Interviewer: The target is a DUF2188 domain-containing protein from Actinomycetes: MASDRTVYRVQPERGQWKLSRDEAKVQHFENKADAVAEGRKRARAEQPSQLVVHDHHGKIEGESTYLNDPFPPRG

The starting binder is a nanobody: EVQLVESGGGLVQPGGSLRLSCAASGFTFSLNGMGWFRQAPGQEREFVAWINDDGEDTYYSDSAKGRFTISRDNAKNTVYLQMNSLKPEDTGVYFCAKNIFPPGSSKLFYSWGQGTQVTVSS

Structure prediction before any mutation:
Amino acid sequence: MASDRTVYRVQPERGQWKLSRDEAKVQHFENKADAVAEGRKRARAEQPSQLVVHDHHGKIEGESTYLNDPFPPRG
Amino acid sequence: EVQLVESGGGLVQPGGSLRLSCAASGFTFSLNGMGWFRQAPGQEREFVAWINDDGEDTYYSDSAKGRFTISRDNAKNTVYLQMNSLKPEDTGVYFCAKNIFPPGSSKLFYSWGQGTQVTVSS
């Protein structure tokens, strides 16, 4: 079932950080910052999308939304 | 708990400029997108501008494009709206917003500040 937008998540898993796309594993990272950076890059490239970042306890710590630009660059 | 405190509103002439600030606390600011909405009397709140968590993506309403600039300073947990070339139709209460998107949902939920009044009048 298609959703309204692609959701990337960064979640703790077994001492690492998992990046997933619509609940499918994309990649694991040692550092949370690296997982966030890759998730942000992928979400930005696949708009409309969302990046959801969880803390070490699994609680949502951050949410970002990437929408198609309604105001394209000038010129 | 999430707190958003807007400031910088006031009375300004048409063609003038104002810079709004929003001090944020109670959440990990640098991991969250932020935005500005406004509300004129008798109207629904309308989108003005949005900036993603790292500041690399910005979005503007048709009425704001070319005149307003949203920015953020993650070290100060603050988001800004620089408003230039103000018009009487920009008059209203400006609200800082943090979005809450349930995963896979088309609904957009916001946490709001108290708002700051902007009045553009000669």

Where does it sit?

Designer: Numbering each chain sequentially, its CDR1 loop pairs with the target strand around Glu61 and Glu63. CDR2 faces the target's helical Arg40 and Arg44, and CDR3 reaches target Thr65. All structures and outcomes here are computed, not measured.

Interviewer: Each step modifies the parent, the best design so far. How does N99R change engagement?

Designer: Predicted engagement is about unchanged, so the parent stays. In CDR3, Arg99 keeps the hydrogen bond to target Thr65 and adds a salt bridge to Glu63. Nearby positive charge on target Arg5, and a lost bridge from binder Asp54 to Arg40, may offset that.

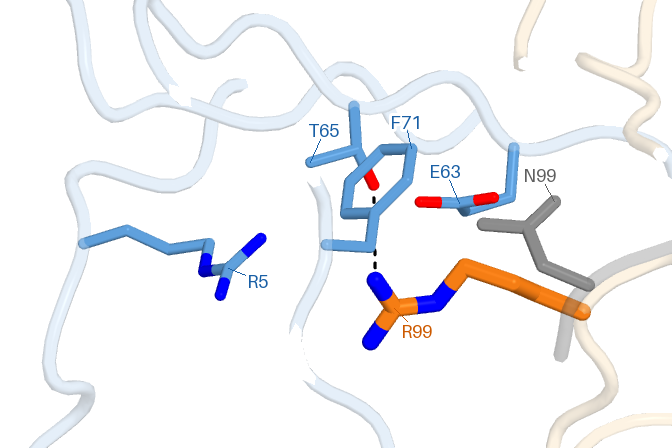
N99R near target Arg5, Glu63 and Thr65, with the old side chain gray, the new orange and target residues blue. Each close-up shows one of several predicted models, with close polar atoms joined by dashes; the text follows the consensus of the predictions, so the two can differ.

Interviewer: Weaker or stronger with W50V, Y59M and S105Y?

Designer: Neither, by prediction, so they are dropped. In CDR2, Met59 still packs against target Leu67 but loses tyrosine's hydrogen bond to its backbone, while position 50 remains marginal. The binder shifts, and its Tyr105 meets target Pro48.

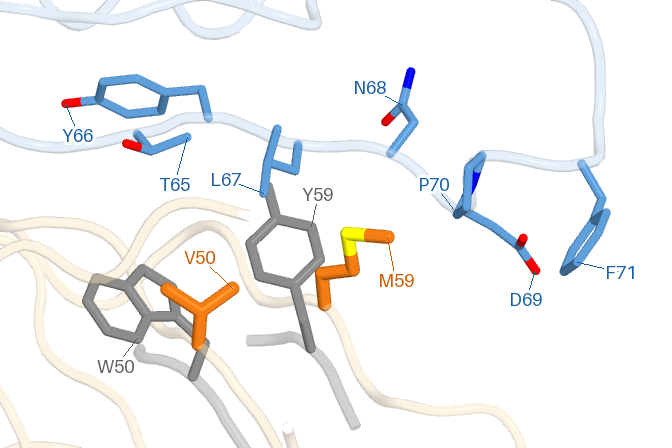
Y59M and W50V near target Thr65, Leu67 and Pro70.

Interviewer: What is the impact of D53S, N99R and P102V?

Designer: Predicted binding strength increases greatly, making this the parent. The binder repositions, with Ser53 hydrogen-bonding to target Arg40 and Ser64, giving up aspartate's salt bridge. Arg99 bridges to target Glu63, and Val102 makes no stable contact. N99R alone changed little, so the gain appears to need at least one of its companions.

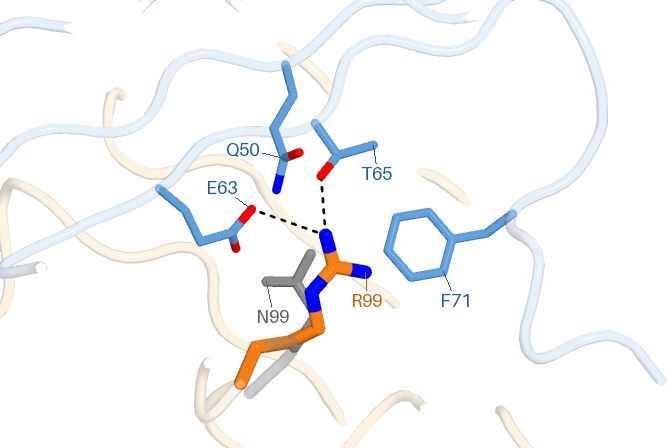
N99R near target Gln50, Glu63 and Thr65.

Interviewer: How does Y110D change engagement?

Designer: It leaves modelled engagement much the same and is not kept. CDR3 loses Tyr110's packing against target Pro73, while binder Trp50 and Phe101 gain contacts that may compensate.

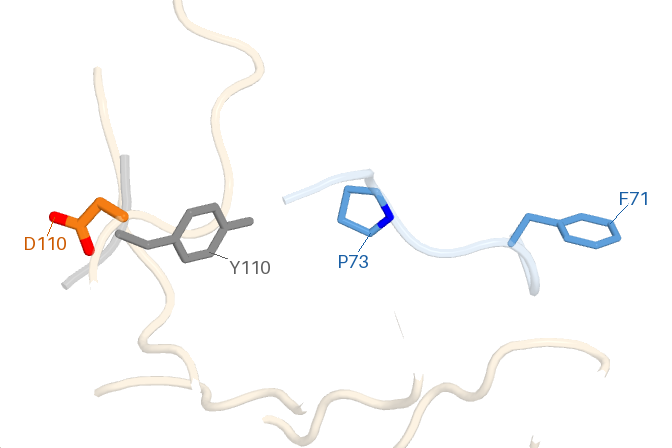
Y110D near target Phe71 and Pro73.

Interviewer: Weaker or stronger with S53D, S106T and Y110D?

Designer: Weaker, by prediction, so the parent stands. Asp53 regains its bridge to target Arg40, but binder Asp57 and Phe101 lose packing against target Tyr66 and Ile60, respectively. Thr106 and Asp110 make no lasting contact. Serine may suit position 53 better, though this step doesn't isolate it.

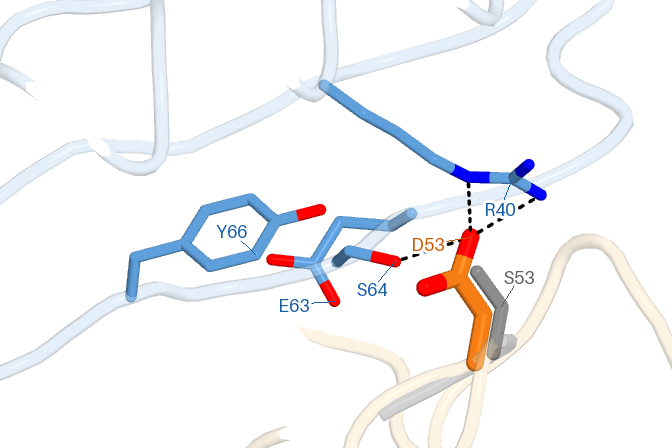
S53D near target Arg40, Ser64 and Tyr66.

Interviewer: What does I100K do to binding strength?

Designer: Computed strength increases, and Lys100 joins the parent. Neither side chain at this CDR3 position steadily touches the target, so the contacts don't explain the gain.

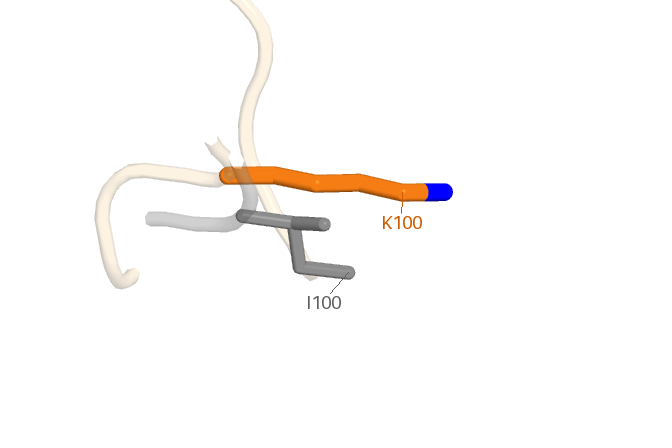
I100K, with no target residue close enough to draw.

Interviewer: How do E56L, S105P and Y110D change engagement?

Designer: They sharply weaken predicted engagement and are discarded. In CDR2, Leu56 packs against target Arg44, which glutamate only grazed. Pro105 brushes target Arg5, and position 110 loses a faint contact with target Phe71. Removing negative charge near an arginine could be costly, but the cause is uncertain.

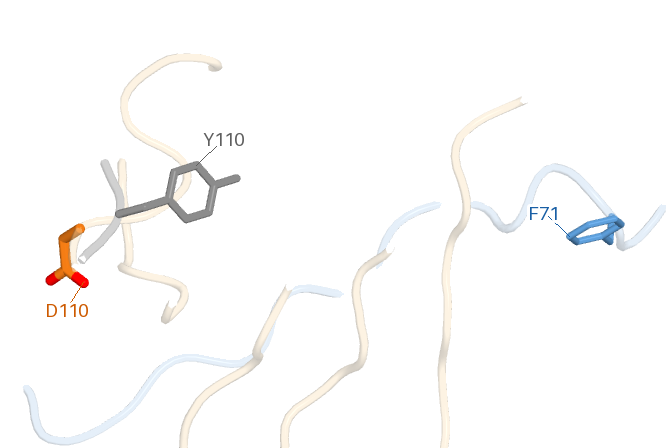
Y110D near target Phe71.

Interviewer: Weaker or stronger with S105P, K107L and L108I?

Designer: Weaker in the prediction, so the parent remains. None of these CDR3 positions had a steady contact, and now Leu107 merely skims target Gln50. That leaves the decline unexplained.

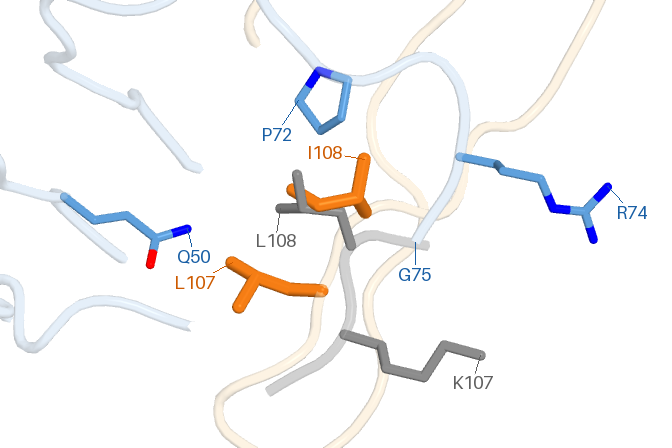
L108I and K107L near target Gln50, Pro72 and Arg74.

Interviewer: What is the impact of S105P, K107L and Y110D?

Designer: Expected binding strength increases, and all three carry forward. The binder settles differently, with Leu107 against target Thr65 and Leu67, a plausible hydrophobic fit where lysine made no stable contact. Binder Trp50 trades target Phe71 for Thr65, and binder Asp54 gains a bridge to Arg40. Pro105 and Asp110 touch little or nothing. Each mutation also appeared in a losing set, so the combination seems to matter.

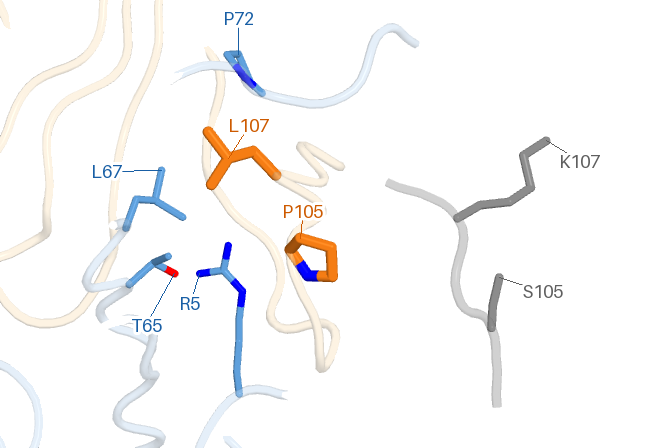
K107L and S105P near target Arg5, Thr65 and Leu67, with the old binder laid onto the new pose.

Interviewer: How do S53D, E56G and R99L change engagement?

Designer: Predicted engagement weakens greatly, and the parent stays. The binder can't be placed reliably, so its new contacts are unknown. Leucine cannot reproduce Arg99's bonds to target Glu63 and Thr65, but the CDR2 changes beside target Arg40 and Arg44 may also contribute.

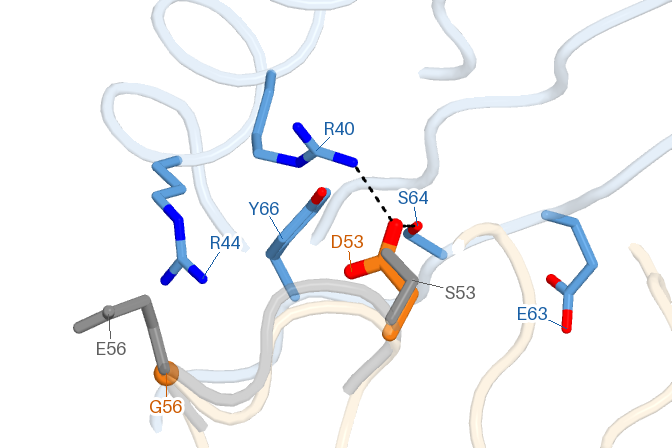
S53D and E56G near target Arg40, Arg44 and Ser64.

Interviewer: Weaker or stronger with S30D, D57E and P105L?

Designer: Much weaker, as modelled, so none is kept. Glu57 retains aspartate's charge yet loses the bridge to target Arg44, reaching Gln47 and Tyr66 instead, which suggests length matters. In CDR1, Asp30 preserves the backbone bond to target Arg40. Leu105 adds packing against target Arg5, Pro48 and Leu67, but binder Gly33 and Val102 lose hydrogen bonds.

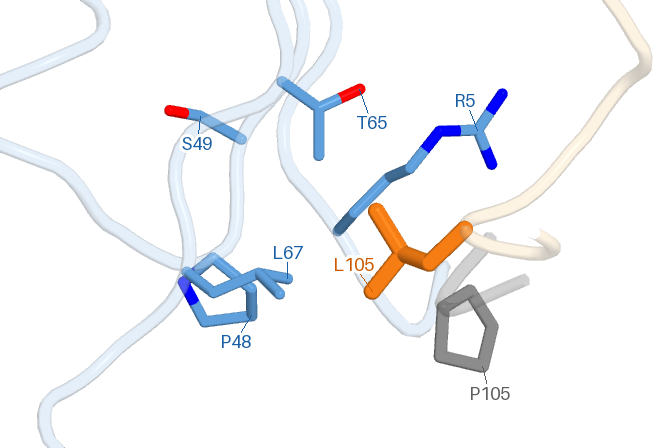
P105L near target Arg5, Pro48 and Leu67.

Interviewer: What do T28F, D54Q and E56W do to binding strength?

Designer: Predicted strength falls steeply, leaving the parent in place and no trustworthy structure to inspect. Phenylalanine lacks the hydroxyl that Thr28 offers target Glu61, and neutral glutamine cannot replace Asp54's bridges to target Arg40 and Arg44. Trp56 removes another acid nearby. Any of these could be responsible.

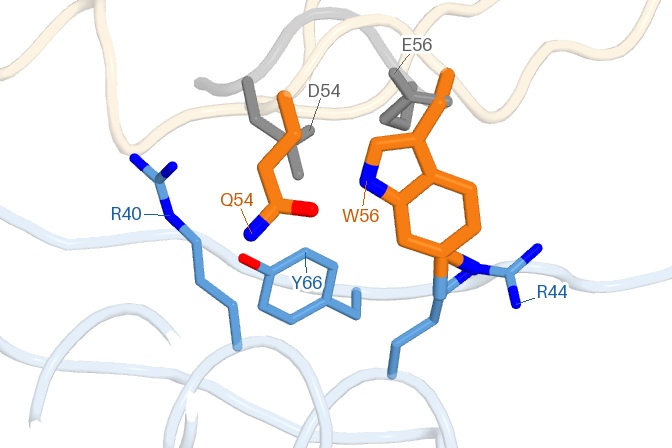
D54Q and E56W near target Arg40, Arg44 and Tyr66.

Interviewer: How do L31Y, S53L and Y59H change engagement?

Designer: They greatly weaken computed engagement and are dropped. Tyr31 keeps leucine's contacts and adds target Lys32 and Val36. However, Leu53 loses serine's hydrogen bond to target Arg40, and His59 gives up tyrosine's packing along target Pro70, Phe71 and Pro72. Those losses may outweigh the additions.

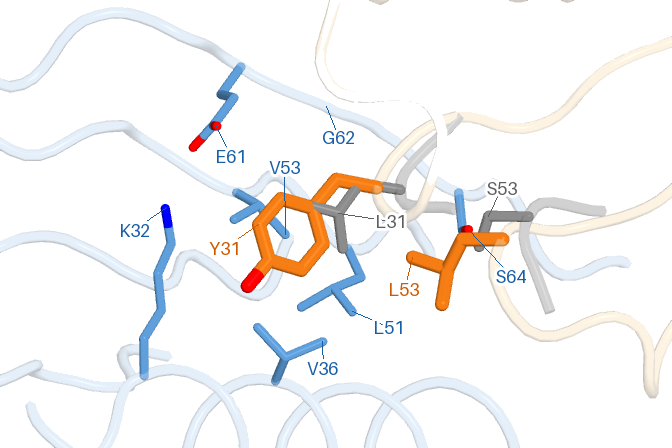
L31Y and S53L near target Val36, Val53 and Ser64.

Interviewer: Weaker or stronger with W50S, Y59M and P105D?

Designer: Far weaker, by prediction, so the parent holds. Ser50 loses tryptophan's packing against target Thr65 and Leu67, Met59 leaves target Pro70 for Leu67 and Asp69, and Asp105 only grazes target Arg5. Binder Asp57 also loses its salt bridge. Replacing both aromatics was tolerated earlier, perhaps because Trp50 was then scarcely engaged.

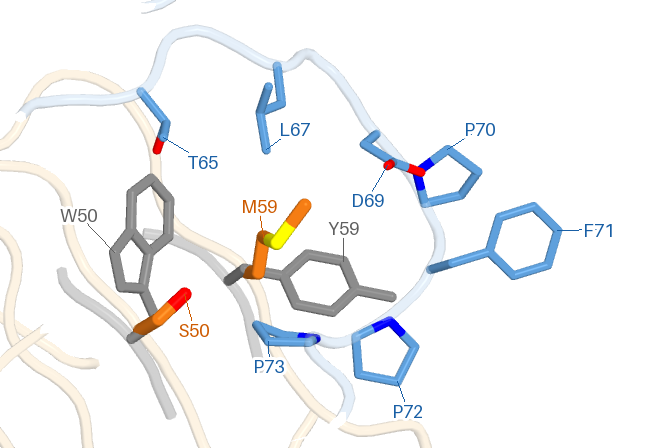
Y59M and W50S near target Thr65, Leu67 and Pro70.

Interviewer: What is the impact of L31N?

Designer: Predicted binding strength decreases sharply, so leucine stays. Leu31 rests against target Val53 and Glu61 while its backbone pairs with Glu63. With asparagine, similar in size but polar, no dependable placement emerges. That suggests this position is a hydrophobic anchor.

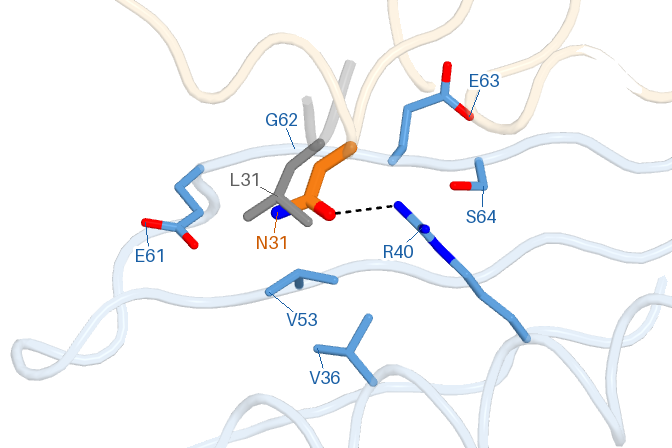
L31N near target Val53, Glu61 and Glu63.

Interviewer: How does R99L alone change engagement?

Designer: It greatly weakens modelled engagement, so arginine stays. Leu99 still lies against target Glu63 but loses the salt bridge and the hydrogen bond to Thr65. Binder Gly33, Trp50 and Gly104 lose contacts too. Since asparagine matched arginine in the starting design, polar bonding may matter here as much as charge.

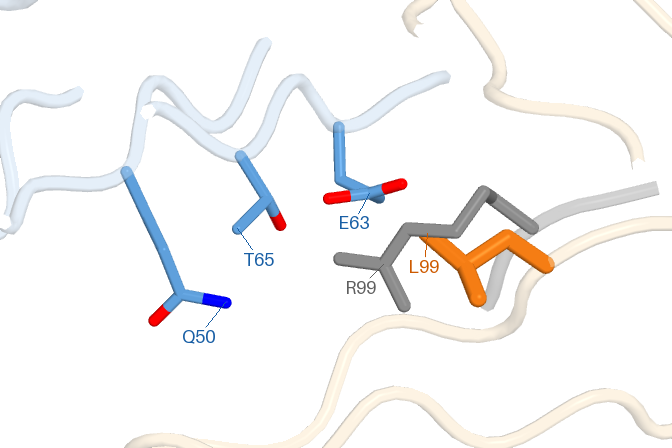
R99L near target Gln50, Glu63 and Thr65.

Interviewer: Which design comes out best?

Designer: The one carrying D53S, N99R, I100K, P102V, S105P, K107L and Y110D, predicted to bind far better than the start, with a confidently modelled interface: EVQLVESGGGLVQPGGSLRLSCAASGFTFSLNGMGWFRQAPGQEREFVAWINSDGEDTYYSDSAKGRFTISRDNAKNTVYLQMNSLKPEDTGVYFCAKRKFVPGPSLLFDSWGQGTQVTVSS

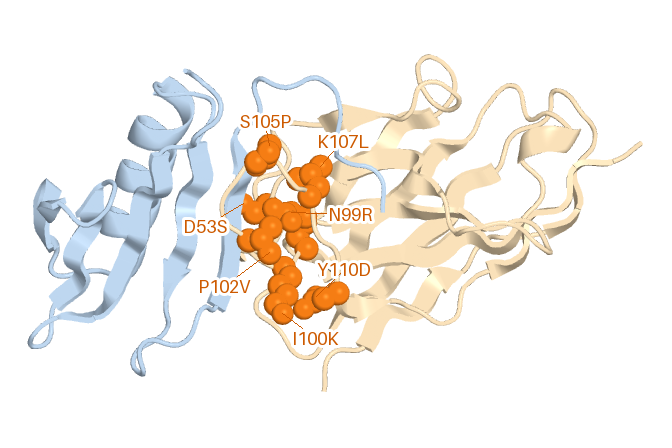
The final complex, target pale blue and binder pale orange, with side chains that differ from the start as orange spheres.

Interviewer: What does this target want from a binder?

Designer: The predictions favor hydrophobic Leu31 against target Val53, with backbone pairing to Glu63, and Arg99 bonding to target Glu63 and Thr65. Facing target Arg40 and Arg44, they favor small, polar Ser53 and the short acids Asp54 and Asp57. The binder's aromatic Trp50 and Tyr59, with nonpolar Leu107, cover the target from Thr65 to Pro72, and its Lys100 helps without evident contact.

They disfavor asparagine at binder position 31 and leucine at 99. Less certainly, because those mutations came in groups, they argue against removing or lengthening the CDR2 acids, enlarging Ser53, or shrinking the aromatics once they are engaged.